Biochemist: Which surface of the target, a bacterial SET domain-containing protein, does this 68-residue minibinder cover?

Target: MENKTTEFSFVLNVSKINGVGVFATHAISKGTKLNLFWERGRSLKIVPKAFLKYCIEDGKQYACATNFGRMSVGWYLNHSKTPNAFHKNYLYFANRNIKVGEEILIDYDTL

Starting binder: GLSPYERVLRALEAVERNLPSMSPEQARQALRLIIRAARRLAYEHSGPEAFGFINIRRAAKRLLKKIN

In silico complex, binder last:
Amino acid sequence: MENKTTEFSFVLNVSKINGVGVFATHAISKGTKLNLFWERGRSLKIVPKAFLKYCIEDGKQYACATNFGRMSVGWYLNHSKTPNAFHKNYLYFANRNIKVGEEILIDYDTL
Amino acid sequence: GLSPYERVLRALEAVERNLPSMSPEQARQALRLIIRAARRLAYEHSGPEAFGFINIRRAAKRLLKKIN
């Protein structure tokens, strides 16, 4: 079980919940930071309108992919009211031990 | 026709644009409706489109805080 993740700790696959989901490639211990997003801050003037829905807005600027053809896996996170991950200060963490092959889920209402 | 995302985004933009001519109560009611719609639509979509609605909900909540 790992207490650190990289972008290689996750894979996209078919989800029982909805469409495509994010899955752990190895076991992850509770409290581990999950490297689900690698977006950069951009001003509104730089982000084309067609891509705004693929950006995280924080009131002053947008956090967006460096290359919209290569989106972070976090954009495919599915919703659950009993999630195994949570968000704090723009960072994501495991809220319990996550088994290899388990789908990563967040509560959309907390974002 | 407009996508559900474009419809909700335009509703938020209209509140932002018309805020000076709206009563605080009118603005709060409009924003609460937008928040409720965006929340529901996020559940009904997947992948990046779900996050588009999450972002609208967040932006509407921030604006609602400014009015209250």

Structural biologist: A patch that includes the target's Asn18, the stretch from Lys53 to Glu57, Trp75, Tyr76 and the C-terminal Tyr108, Asp109 and Leu111. The binder's second and third helices and their connecting loop do most of the covering. All structures and outcomes here are computed, with none tested experimentally.

Biochemist: How does S46L stack up against the start, our template?

Structural biologist: Behind it in predicted binding. Leucine in this loop lies against the target's Asn18, as serine does, and binder Pro48 gains contact with target Trp75. The contacts don't explain the drop.

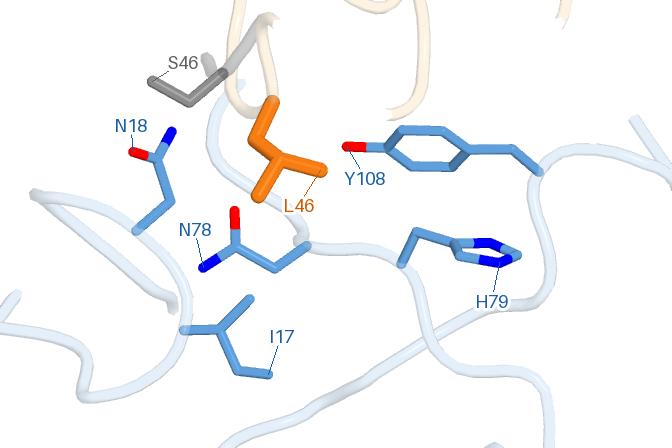
S46L near target Asn18, His79 and Tyr108, with the old side chain gray, the new one orange and target residues blue. Throughout, dashed lines are the polar contacts of just the one model drawn; the discussion ignores those that don't recur across predictions.

Biochemist: Does R39E give the target a stronger partner?

Structural biologist: No, a weaker one in the model. Arg39, on the binder's second helix, forms a salt bridge with target Asp109. Glutamate puts a like charge there, probably turning attraction into repulsion.

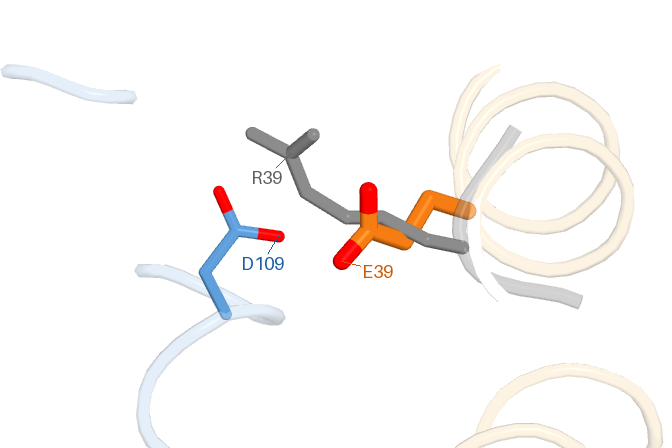
R39E beside target Asp109.

Biochemist: Could H45T boost affinity?

Structural biologist: Yes, a boost is predicted, and this candidate becomes the template. Either loop residue makes a backbone hydrogen bond to target Asn18. The gains lie nearby: binder Ser46 bonds to the backbone of target Val20, and binder Pro48 meets target Met71 and Trp75. Threonine may help the loop settle.

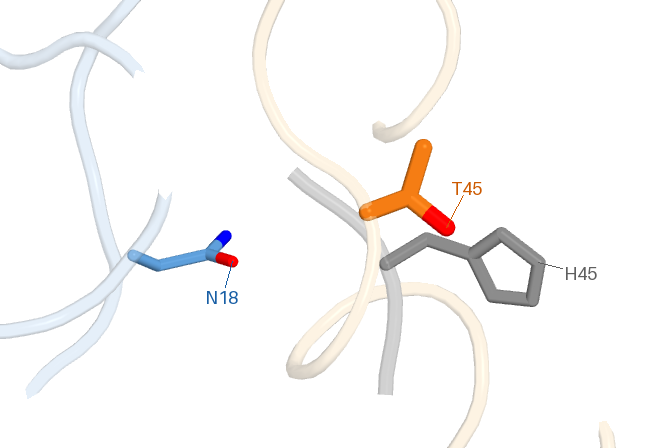
H45T beside target Asn18.

Biochemist: Should I prioritize F53L+R58K+A59H?

Structural biologist: Yes, predicted binding rises, and the template takes all three third-helix mutations. Binder position 53 has no lasting contact either way. Lys58 keeps arginine's contacts with the target's Glu57 backbone and Leu111, adding hydrogen bonds to target Tyr90 and the Leu111 backbone. Binder His59 bonds to target Glu57, which alanine cannot do. The richer polar network may help, but no single mutation can be credited.

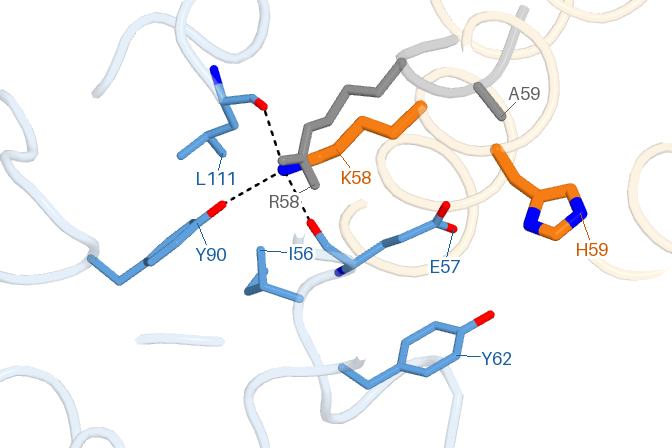
R58K and A59H near target Glu57, Tyr90 and Leu111.

Biochemist: Would P48S hold the target more firmly?

Structural biologist: No, far less firmly, by prediction. Binder Pro48, early in the third helix, nestles against the target's Lys53, Tyr54, Trp75 and Tyr76. Serine gains a backbone hydrogen bond to Trp75 but stays packed against only the first two. Proline's rigid, nonpolar ring probably suits this aromatic surface better.

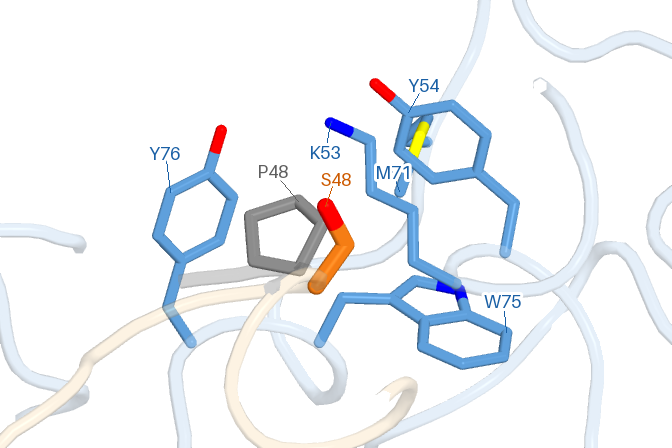
P48S among target Lys53, Tyr54, Trp75 and Tyr76.

Biochemist: How does A42P compare with the template?

Structural biologist: Far behind in the prediction. Binder Ala42 rests on target Tyr108. With proline the complex cannot be modelled reliably, so its contacts are unknown. Lacking a backbone NH, proline may disrupt the second helix.

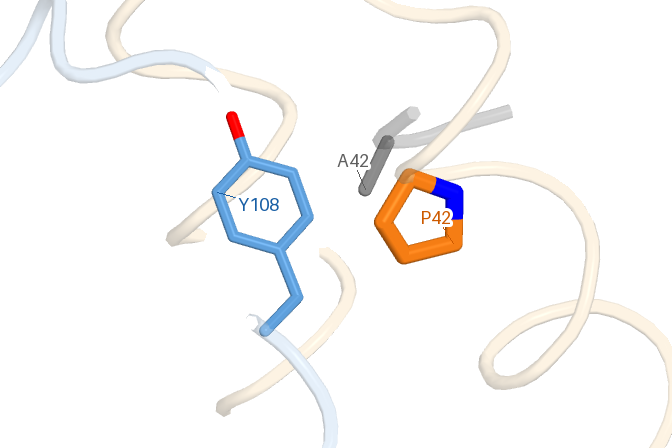
A42P beside target Tyr108.

Biochemist: Does R62H make a stronger partner?

Structural biologist: No, it is predicted to be weaker. From the third helix, binder Arg62 forms a salt bridge with target Glu57 and a hydrogen bond to the target's Gly59 backbone. Histidine, shorter and mostly neutral, keeps neither, which likely explains the loss.

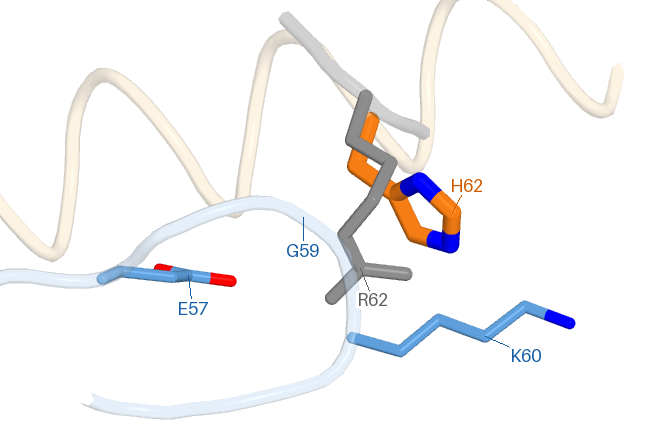
R62H near target Glu57, Gly59 and Lys60.

Biochemist: Could Y5L+Y43E+I54V raise affinity?

Structural biologist: No, predicted affinity falls sharply. On the binder's first helix, Leu5 gives up tyrosine's contact with target Lys53. On the second, Glu43 keeps target His79 but loses Tyr108 and the hydrogen bond to Asp109. On the third, Val54 still touches target Tyr108 and Leu111. Losing two aromatic rings may matter, though the effects can't be separated here.

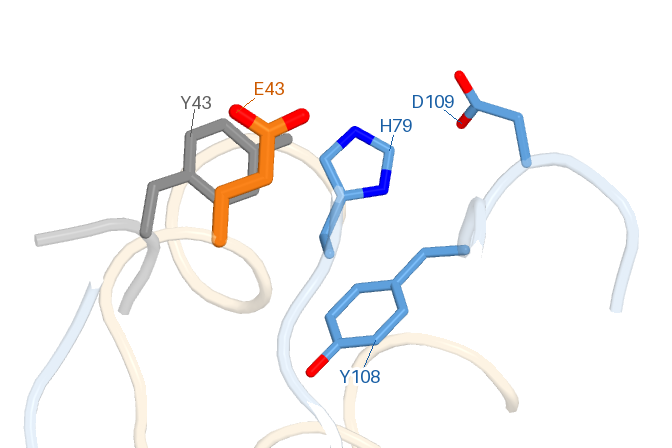
Y43E near target His79, Tyr108 and Asp109.

Biochemist: Is K66E worth prioritizing?

Structural biologist: Yes, computed binding improves, making this the template. Lys66, late in the binder's third helix, has no persistent contact, while glutamate just grazes target Lys60. Binder Arg62 also settles against target Gly59. Opposite charges may help, though the direct contact is marginal.

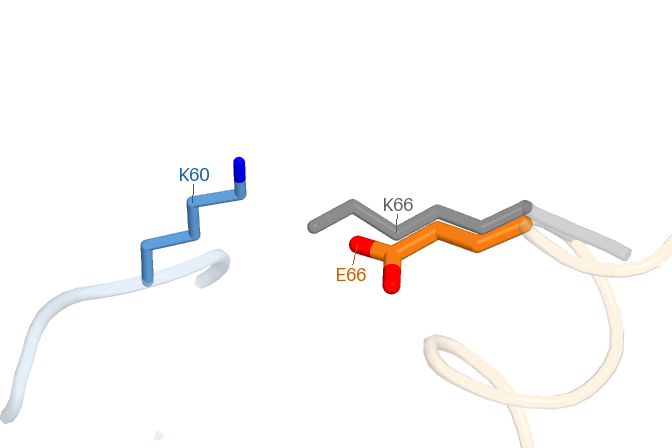
K66E near target Lys60.

Biochemist: Would K61E tighten the grip?

Structural biologist: No, the modelled grip is about the same, so the template stays. Neither residue at this third-helix position engages the target consistently, which may be why reversing the charge matters little.

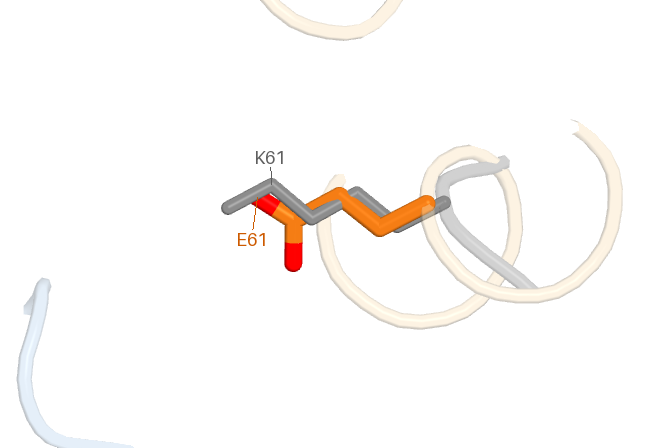
K61E, with no target residue close enough to draw.

Biochemist: Where does G47F stand against the template?

Structural biologist: Far behind in computed binding. The binder's loop glycine only brushes target Trp75 and Tyr76. Phenylalanine presses against both and target Tyr54, but binder Pro48 loses Trp75 and Tyr76, and binder Ser46 loses its bond to target Val20. The bulky ring seems to displace its neighbours.

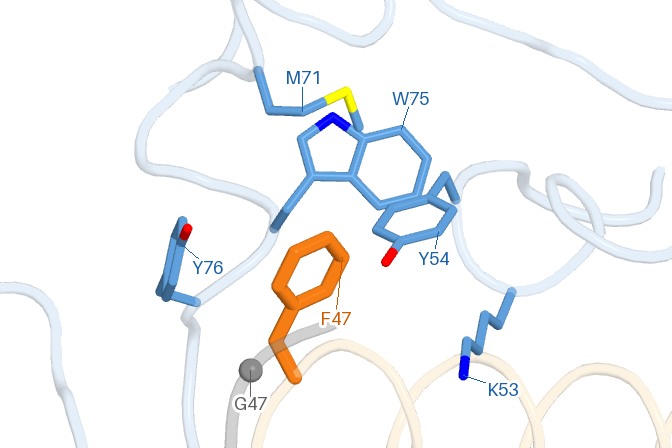
G47F among target Tyr54, Trp75 and Tyr76.

Biochemist: Does the target get a stronger partner in Y5V?

Structural biologist: No, a weaker one is expected. Binder Tyr5 lies against target Lys53, and valine loses that contact, as leucine did. An aromatic ring probably offers the lysine's long chain a broader, more accessible face.

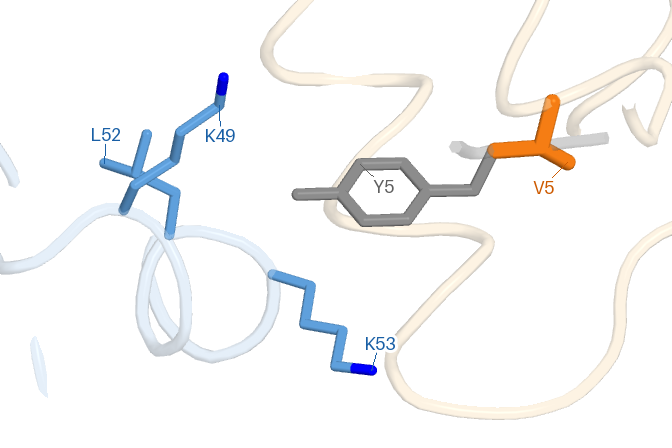
Y5V near target Lys49, Leu52 and Lys53.

Biochemist: Might L19I improve affinity?

Structural biologist: No, predicted affinity stays level, and the template is unchanged. This is a conservative swap in the first helix, and neither side chain keeps contact with the target.

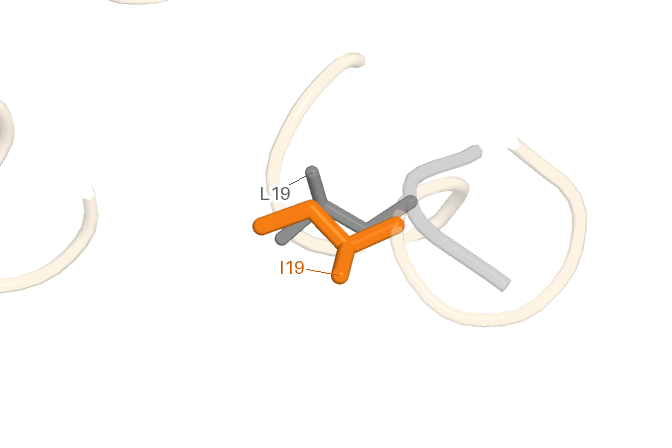
L19I, with no target residue within drawing range.

Biochemist: Should P48D be a priority?

Structural biologist: No, modelled binding drops steeply. Aspartate gains a salt bridge to target Lys53 and a hydrogen bond to target Tyr54, but loses proline's contact with Trp75. As with serine, new polar bonds apparently cannot replace the ring's fit.

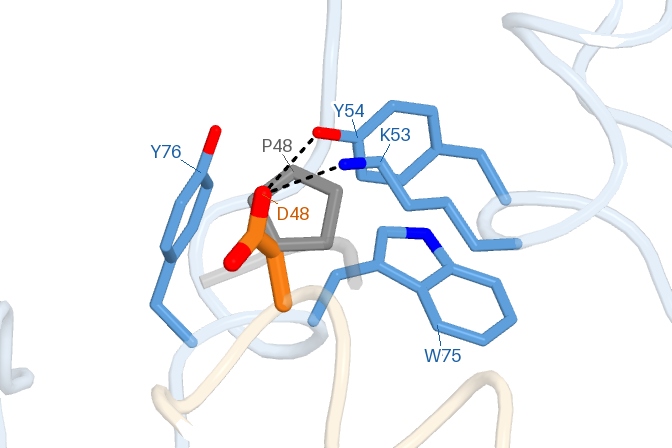
P48D among target Lys53, Tyr54, Trp75 and Tyr76.

Biochemist: Would R62Y hold on more firmly?

Structural biologist: No, less firmly in the model. Tyrosine loses arginine's salt bridge to target Glu57 and its contacts with target Gly59 and Lys60. Together with the histidine result, that suggests a need for both reach and positive charge.

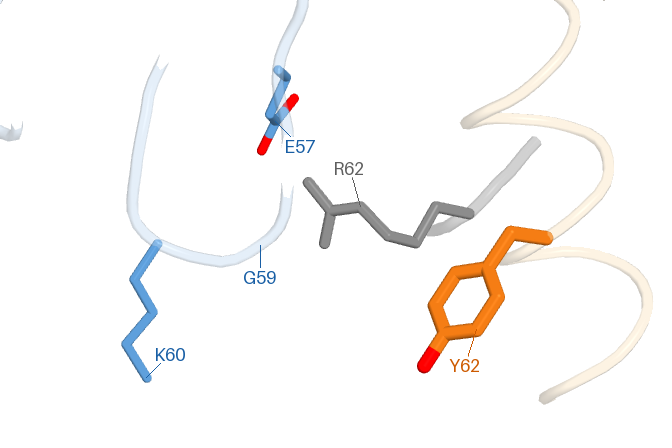
R62Y near target Glu57, Gly59 and Lys60.

Biochemist: How does Y5F+E44D+N55S measure up?

Structural biologist: Behind the template in predicted binding. Binder Phe5 keeps target Lys53 and adds Leu52, while binder Asp44, like glutamate, only skims target Asn18. Binder Asn55, in the third helix, hydrogen-bonds to the target backbone at Leu52, Cys55 and Glu57. Serine loses the Leu52 bond and the packing against target Ile56 and Glu57. That may be the cost, but no candidate isolates it.

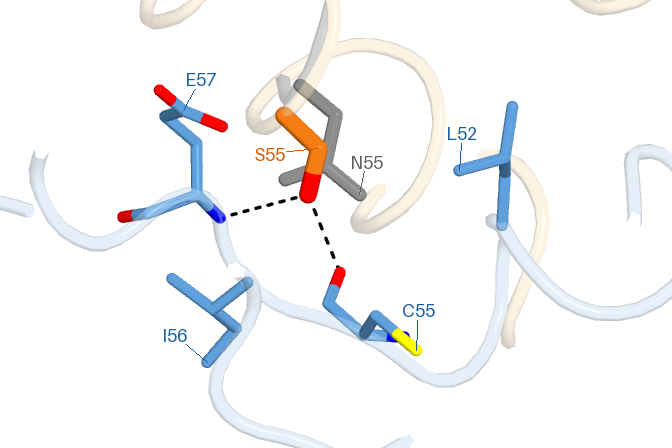
N55S beside target Leu52, Cys55, Ile56 and Glu57.

Biochemist: Which design comes out best overall?

Structural biologist: The one carrying H45T+F53L+R58K+A59H+K66E. It is predicted to bind far better than the start, with a confidently modelled interface.

Final binder: GLSPYERVLRALEAVERNLPSMSPEQARQALRLIIRAARRLAYETSGPEAFGLINIRKHAKRLLKEIN

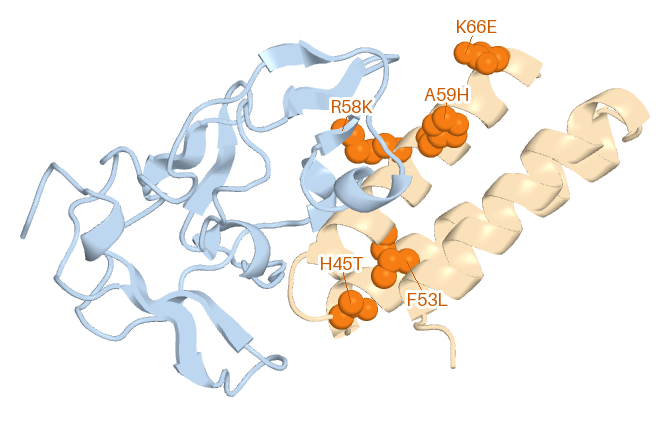
The final complex, with the target pale blue, the binder pale orange and side chains that differ from the start as orange spheres.

Biochemist: So what does this target want from a binder?

Structural biologist: The predictions favor a compact loop leading into a nonpolar ring: binder Thr45, Ser46 and Gly47, then Pro48 against the target's Tyr54, Trp75 and Tyr76. Binder Ala42, Tyr43 and Ile54 cover target Tyr108, and binder Phe51 meets target Trp75, though it was never varied. An aromatic residue at binder position 5 suits target Lys53.

Around that core, they favor binder Arg39 facing target Asp109, binder Asn55, Lys58, His59 and Arg62 gathered around target Glu57, and binder Glu66 near target Lys60. The support for positions 43, 54, 55, 58 and 59 comes only from combined mutations. Binder positions 19 and 61 tolerate the swaps tried.

In the binder, the predictions argue against bulk at 46 or 47, serine or aspartate at 48, proline at 42, an acid at 39, valine at 5, and histidine or tyrosine at 62.